# Minibinder design against a Nocardia ESX-1 secretion-associated protein

The target was an ESX-1 secretion-associated protein from Nocardia.

Target sequence: MVAFDPDKLRALATDARTHSDAIGKLKPIGEHNRDAALGAMPFSAFAKDVHDVLQAMDRVVVLHQGRLTQFATLTDNAATTVDAMEDANVAAFKGIK

Starting binder sequence: MEELKKLLKTLEGAVESAKELKEIFKKAYDKVLDEFKEAAGGKMDDKVEEIRKEFKEDVDNDFDYIAKVLEKLIKKLKKILKS

Here is the predicted structure of the unmutated complex.
């Protein structure tokens, strides 16, 4: 049987959210030059390919940020469940005579 | 001309950012999975290592693919600038 430490699970969830938040505050890749550079290109197919790959990179970043955030949510829920089980176990033990 | 050279610099910077983000996410996964092992009292070590491998391979695959596409576009743009 696996016994989880709820305080460590909560610390884990906080760290996962901190990493996700820190990554979310990074400047979008190529932000400074994206619009100006794309506006200068007369070749709509090449410009579209550039735009599409930079958007794909943004989406991949969001995907992995989301994985960290979901991990944080699941571990918070697990910590709450462990606390509730411990409270129920204590109450059951006290009920034994 | 100058706009295309700015675009080249932007694409080259994006390759470097993809490499940096790859390492940032791998380190973040390592940290949270190490903390999960500790929270589980060491009783899920094999499962955690399986998850670690999967998550880090996903990061590698995602950012390596993006870098590969960017490098192709860089190659095309360098050819245009030399003509």
């Amino acid at each position: 049987m696996v016994a989880f430490d709820p305080d460590k699970l909560r610390a884990l969830a906080t760290d996962a959210r901190t990493h996700s938040d820190a990554i979310g505050k990074l400047k979008p890749i190529g932000e400074h030059n994206r619009d100006a550079a794309l506006g200068a290109m007369p070749f709509s197919a090449f410009a579209k390919d550039v735009h599409d790959v930079l958007q794909a990179m943004d989406r991949v970043v969001v995907l992995h940020q989301g994985r960290l955030t979901q991990f944080a949510t699941l571990t918070d829920n697990a910590a709450t469940t462990v606390d509730a089980m411990e409270d129920a176990n204590v109450a059951a033990f006290k009920g034994i005579k | 001309m100058e706009e295309l050279k700015k675009l080249l610099k932007t694409l080259e910077g994006a390759v470097e950012s993809a490499k940096e983000l790859k390492e940032i996410f791998k380190k973040a996964y390592d940290k949270v999975l190490d903390e999960f092992k500790e929270a589980a009292g060491g009783k899920m070590d094999d499962k955690v290592e399986e998850i670690r491998k999967e998550f880090k391979e996903d990061v590698d695959n995602d950012f390596d693919y993006i870098a590969k596409v960017l490098e192709k576009l860089i190659k095309k743009l360098k050819k245009i600038l030399k003509s």

All structures and outcomes here were predicted by a model rather than measured, and real binding may differ.

1. F25->T, in the binder's first helix, was predicted to be advantageous. The phenylalanine had lain against target I23, V61, H64, Q65 and L68, whereas the smaller threonine kept only I23 and H64. Nearby, binder L21 gained a contact with target L26. Removing the bulky ring may have let this stretch of helix settle more comfortably against the target. The edit was carried forward, and this variant became the best design so far.

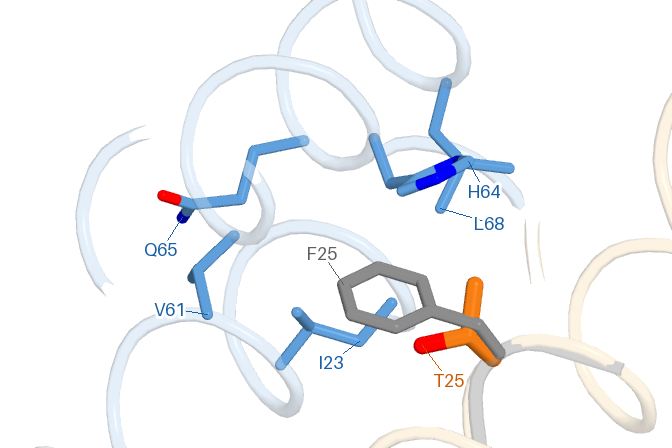
F25->T, with the old side chain in gray, the new one in orange, and target I23, V61, H64, Q65 and L68 in blue. The close-ups each come from a single predicted structure, whose polar contacts are dashed; the text follows the consensus of the predictions, so the two can differ.

2. V69->I, in the second helix, scored about level with the best design so far. Valine and isoleucine both rested against target V53. The extra carbon preserved the branched, hydrophobic character of the side chain but reached no new partner, and the edit was not kept.

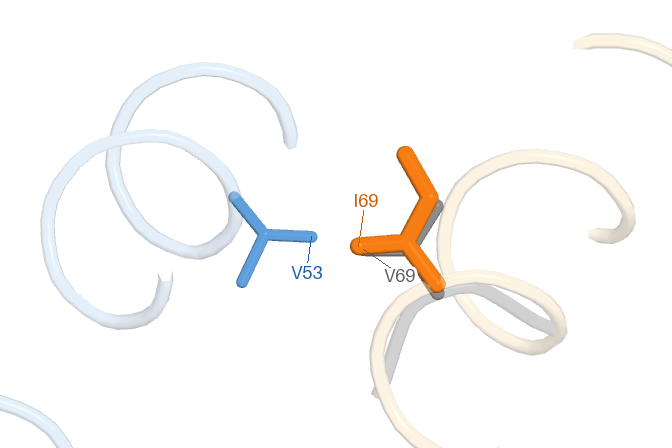
Binder edit V69->I beside target V53.

3. E3->Q, near the start of the first helix, was predicted to be tolerated, with no gain. Glutamine met target A40 just as glutamate had. An alanine offers no charge to pair with, so the contact probably depended little on whether the binder presented an acid or an amide. The binder retained E3.

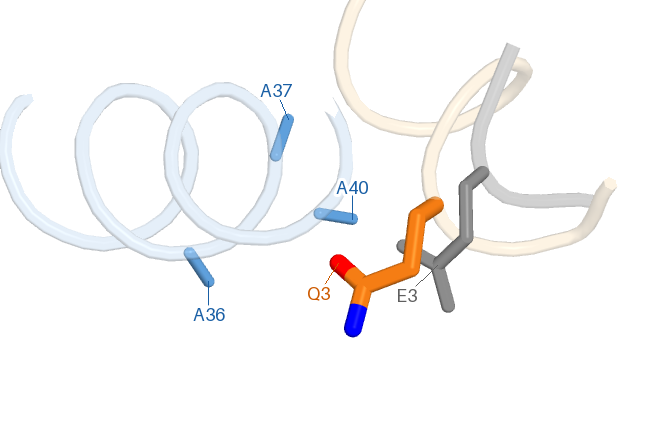
E3->Q shown with target A36, A37 and A40.

4. With V32->I in the first helix, the prediction was essentially unchanged. Isoleucine held the valine's contacts with target L12, A16 and F71 and also reached D15 and H19, while binder V59 lost its contact with target H64. The new neighbors were polar and may have had little to offer a larger hydrocarbon, or the gain and loss may have canceled. The edit was left out.

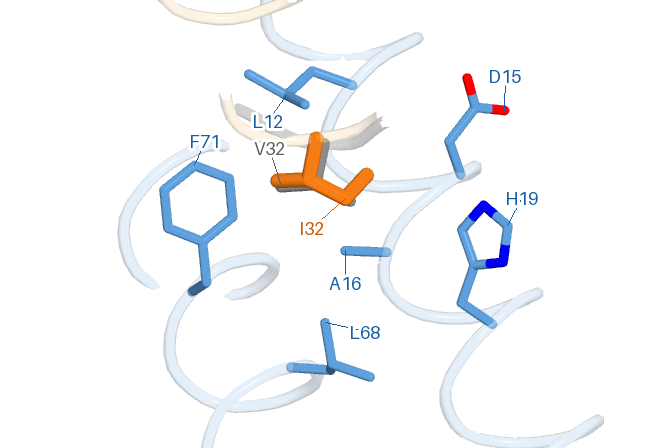
V32->I among target L12, D15, A16, H19, L68 and F71.

5. L77->A, toward the end of the second helix, scored neither clearly above nor below the best design so far. Alanine still reached target F46, and binder L4 gained a contact with the same ring. The full leucine side chain therefore seemed dispensable, perhaps because other binder residues could cover that aromatic surface. With no advantage from the edit, L77 stayed.

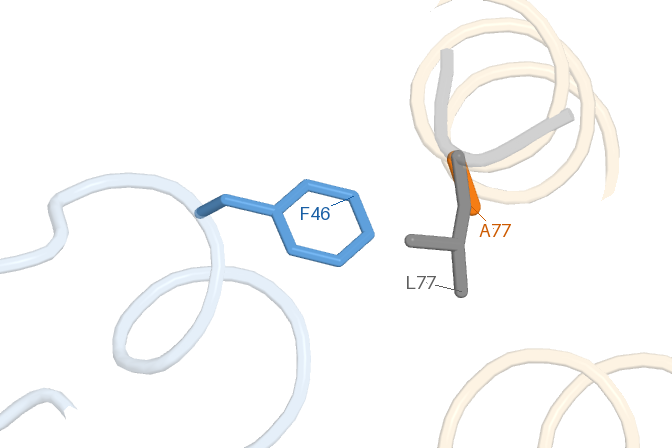
Binder edit L77->A next to target F46.

6. A14->S, in the first helix, was predicted to be neutral. Alanine had only grazed target I29, L54 and M57, and serine remained in similarly faint contact with L54 and M57. The added hydroxyl gained no hydrogen bond to the target, and either small residue appeared to fit. The edit was not carried forward.

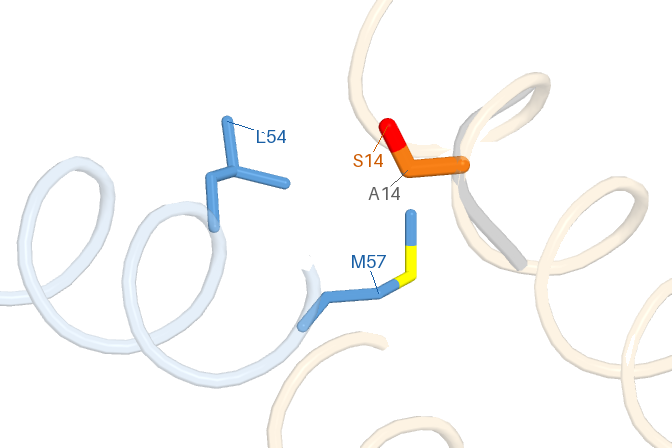
A14->S shown with target L54 and M57.

7. E35->I, late in the first helix, scored below the best design so far. Both side chains lay against target L12 and D15, and in the variant binder K31 gained a contact with target H19. Replacing the glutamate also removed a negative charge close to the negative D15, which might have been expected to help. The contacts did not explain the decline, and the binder kept E35.

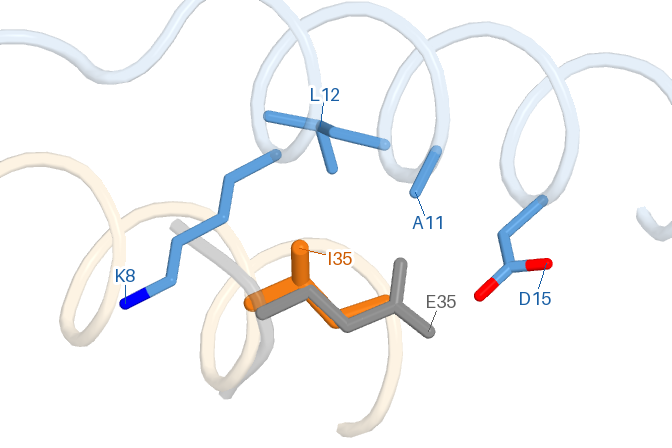
E35->I alongside target K8, A11, L12 and D15.

8. L70->W, in the second helix, was predicted to be damaging. Leucine had contacted target V53, and tryptophan extended this to V50 and L54, while binder L21 picked up target M57. The broader hydrophobic contact did not make a better design. One possible reason was that the large, rigid indole fitted poorly in a space suited to leucine. The edit was dropped.

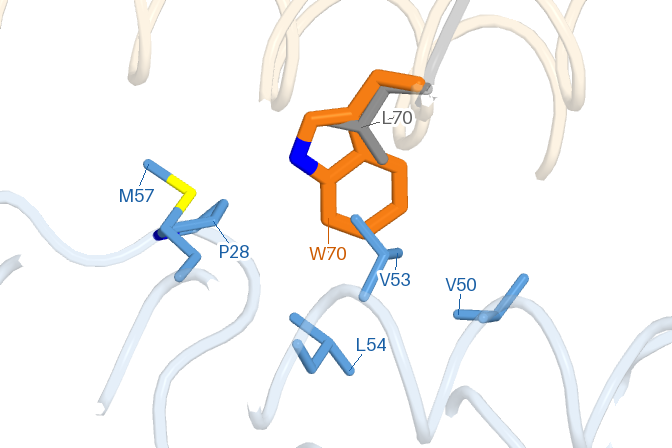
L70->W with target P28, V50, V53, L54 and M57.

9. The variant carrying L11->Y, in the first helix, scored below the best design so far. In that design the leucine made only light contact with target V50, whereas tyrosine lay against both V50 and F46. Placing a larger ring and a polar hydroxyl beside these nonpolar target residues may have cost more than the added contact returned. Binder L11 was retained.

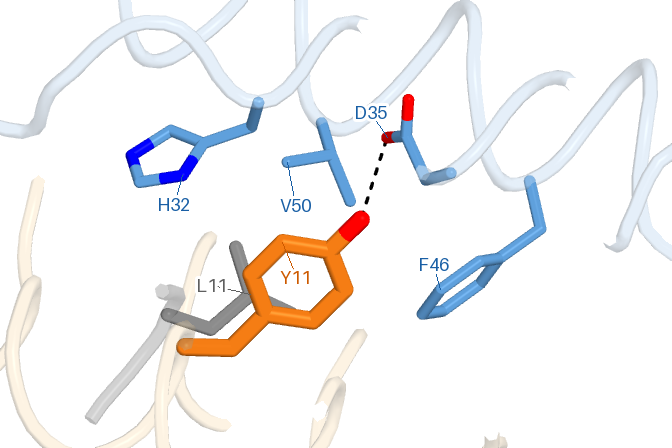
L11->Y shown with target H32, D35, F46 and V50.

10. V59->T, in the second helix, was predicted to be tolerated. Valine had sat against target H64, while threonine, similar in shape but with a hydroxyl in place of a methyl, only brushed it. The level outcome suggested that this contact contributed little on its own. The best design so far stayed as it was.

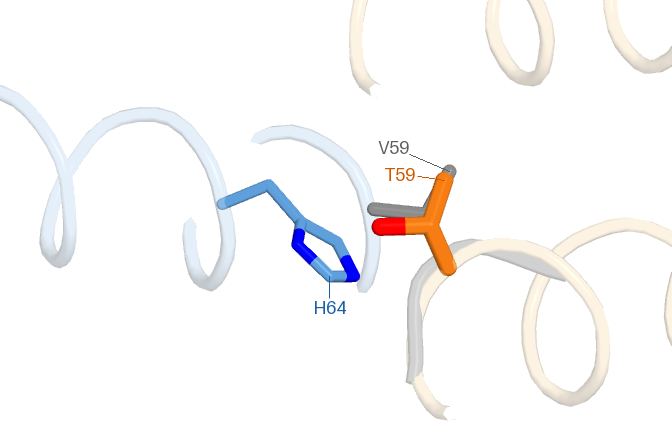
Binder edit V59->T beside target H64.

11. For Y29->L, in the first helix, the predicted effect was damaging. Tyrosine had formed a hydrogen bond with target H64 and lain against R67 and L68. Leucine kept only a faint contact with L68, and a new close contact between binder D58 and target R67 did not make up the difference. The position probably benefited from the reach of the ring, its hydroxyl, or both, but this edit removed them together. It was not kept.

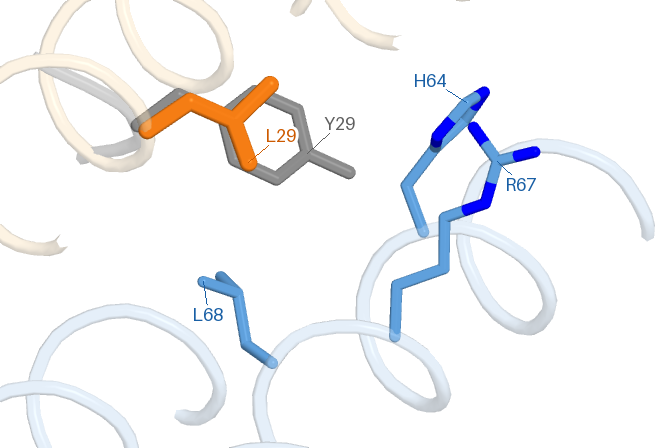
Y29->L with target H64, R67 and L68.

12. F55->L, in the second helix, scored on a par with the best design so far. Leucine took over the phenylalanine's contact with target R67, although binder Y29 lost its own contact with that arginine. An aliphatic side chain seemed to serve about as well as the phenyl ring here, and the edit was not adopted.

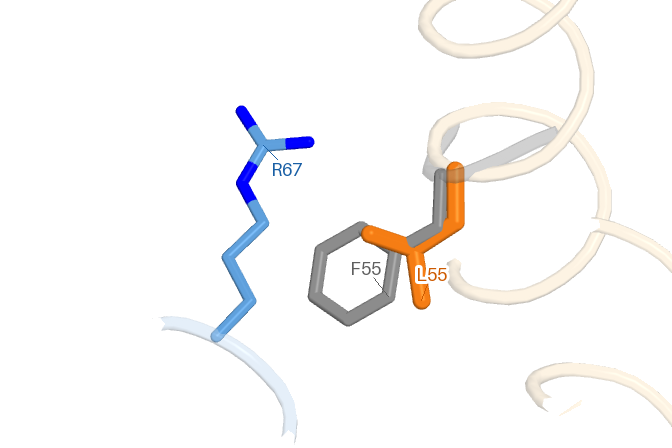
Binder edit F55->L next to target R67.

13. E20->K, a charge reversal in the first helix, made no clear difference to the prediction. Glutamate had rested against target L26, which lysine only skimmed. Elsewhere, binder K43 gained a contact with target M1, and binder V59 lost its contact with target H64. Neither residue at position 20 formed a salt bridge with the target, which may be why the sign of the charge mattered little. E20 stayed in the binder.

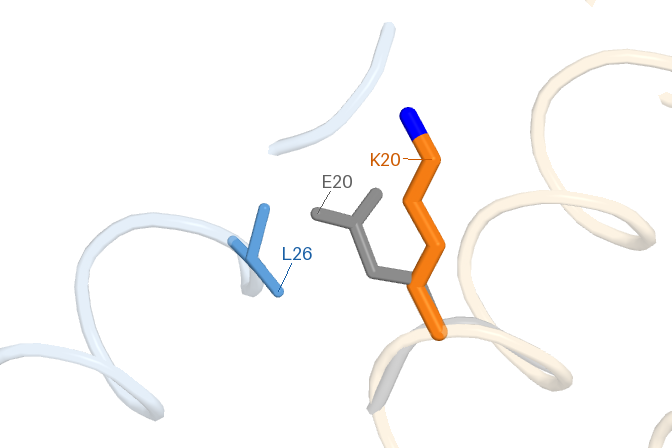
E20->K shown with target L26.

14. F55->V, in the second helix, was predicted to be tolerated. The short valine side chain made only marginal contact with target R67, where phenylalanine had sat closely. Giving up most of that contact had no evident cost, suggesting that the phenyl ring had added little to the interface. The edit was not carried forward.

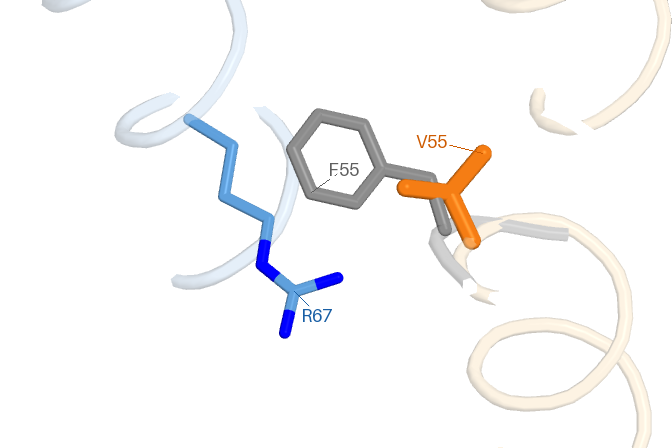
Binder edit F55->V beside target R67.

15. L70->K, in the second helix, scored far below the best design so far. Leucine had sat against target V53, but with lysine the model could not place the binder on the target with confidence, so no new contacts could be read. A likely cause was the cost of bringing a charged group into the hydrophobic area around target V53 and L54. Together with the tryptophan variant, this pointed to a preference for a medium-sized nonpolar side chain, and L70 was retained.

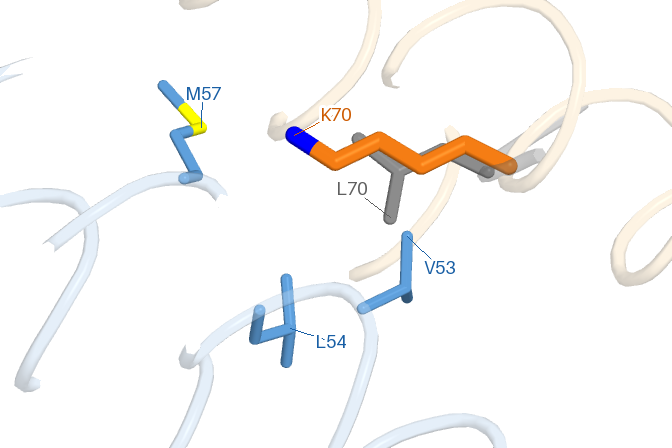
L70->K shown with target V53, L54 and M57.

16. F55->W, in the second helix, scored above the best design so far. Tryptophan kept the contact with target R67 and also reached F71. In the first helix, binder V32 gained target L68, and binder F36 gained target L9. Phenylalanine, leucine and valine had performed alike at position 55, and none had reached F71, so the benefit plausibly came from the larger indole extending to that ring and consolidating the hydrophobic cluster around it. This variant became the best design so far.

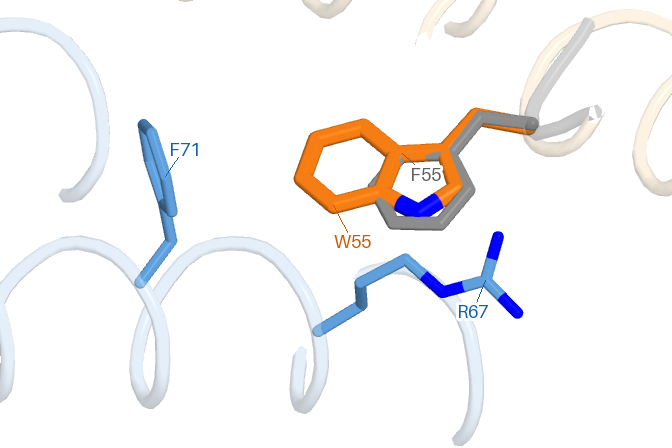
F55->W with target R67 and F71.

17. F36->L, late in the first helix, was predicted to be tolerated but brought no advantage. Leucine held on to target L12 and F71 and lost the phenylalanine's contacts with F4 and L9. At the other end of the interface, binder L7 gained target F46. A smaller hydrophobic residue was apparently sufficient here, but the edit was not kept.

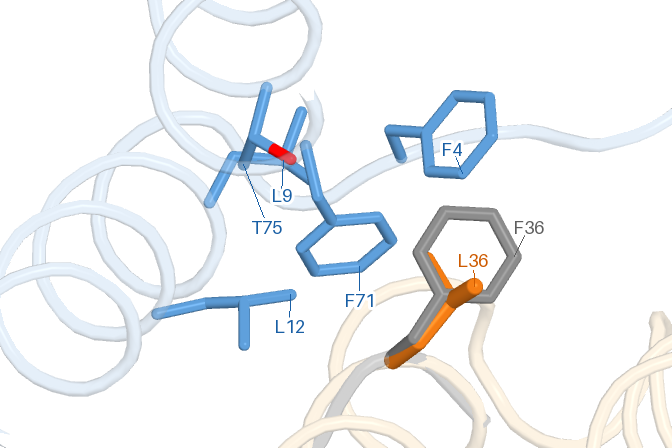
F36->L among target F4, L9, L12, F71 and T75.

The best design overall carried F25->T and F55->W. It scored far above the starting design, and its interface was predicted with confidence.

Final binder sequence: MEELKKLLKTLEGAVESAKELKEITKKAYDKVLDEFKEAAGGKMDDKVEEIRKEWKEDVDNDFDYIAKVLEKLIKKLKKILKS

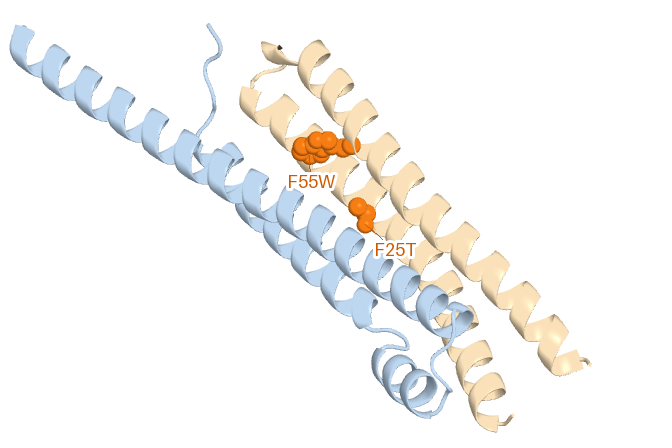
The whole final complex, with the target in pale blue, the binder in pale orange, and the side chains changed by F25->T and F55->W as orange spheres.

The predictions favored a binder that presented a long, mostly hydrophobic face from both helices, with each side chain sized to its site. At one end, binder V32, F36 and W55 gathered around target F71. Position 55 did best with a large aromatic residue that reached both R67 and F71 of the target, while positions 32 and 36 accepted the related nonpolar residues tried. Toward the middle, the small threonine was preferred to phenylalanine at binder position 25, and tyrosine, hydrogen-bonded to target H64, was preferred to leucine at position 29. Farther along, leucine was the best of the residues tried at binder positions 11 and 70, facing target V50 and V53.

The modelled interface also included a salt bridge from binder D58 to target R67, a hydrogen bond from binder D62 to target H64, and a backbone hydrogen bond from binder A39 to target D5. Binder L21, F63, I66 and L73 supplied further hydrophobic contact. None of these positions was edited, so their importance remained untested. Binder positions 3, 14, 20, 59, 69 and 77 were indifferent to the edits made there.

The predictions argued most strongly against lysine at binder position 70. They also disfavored the bulky aromatics tried at positions 11 and 70, leucine in place of Y29, and isoleucine in place of E35, even though that glutamate sat near a like charge. Added contact alone was a poor guide for this target, since a larger ring helped at position 55 and removing a ring helped at position 25.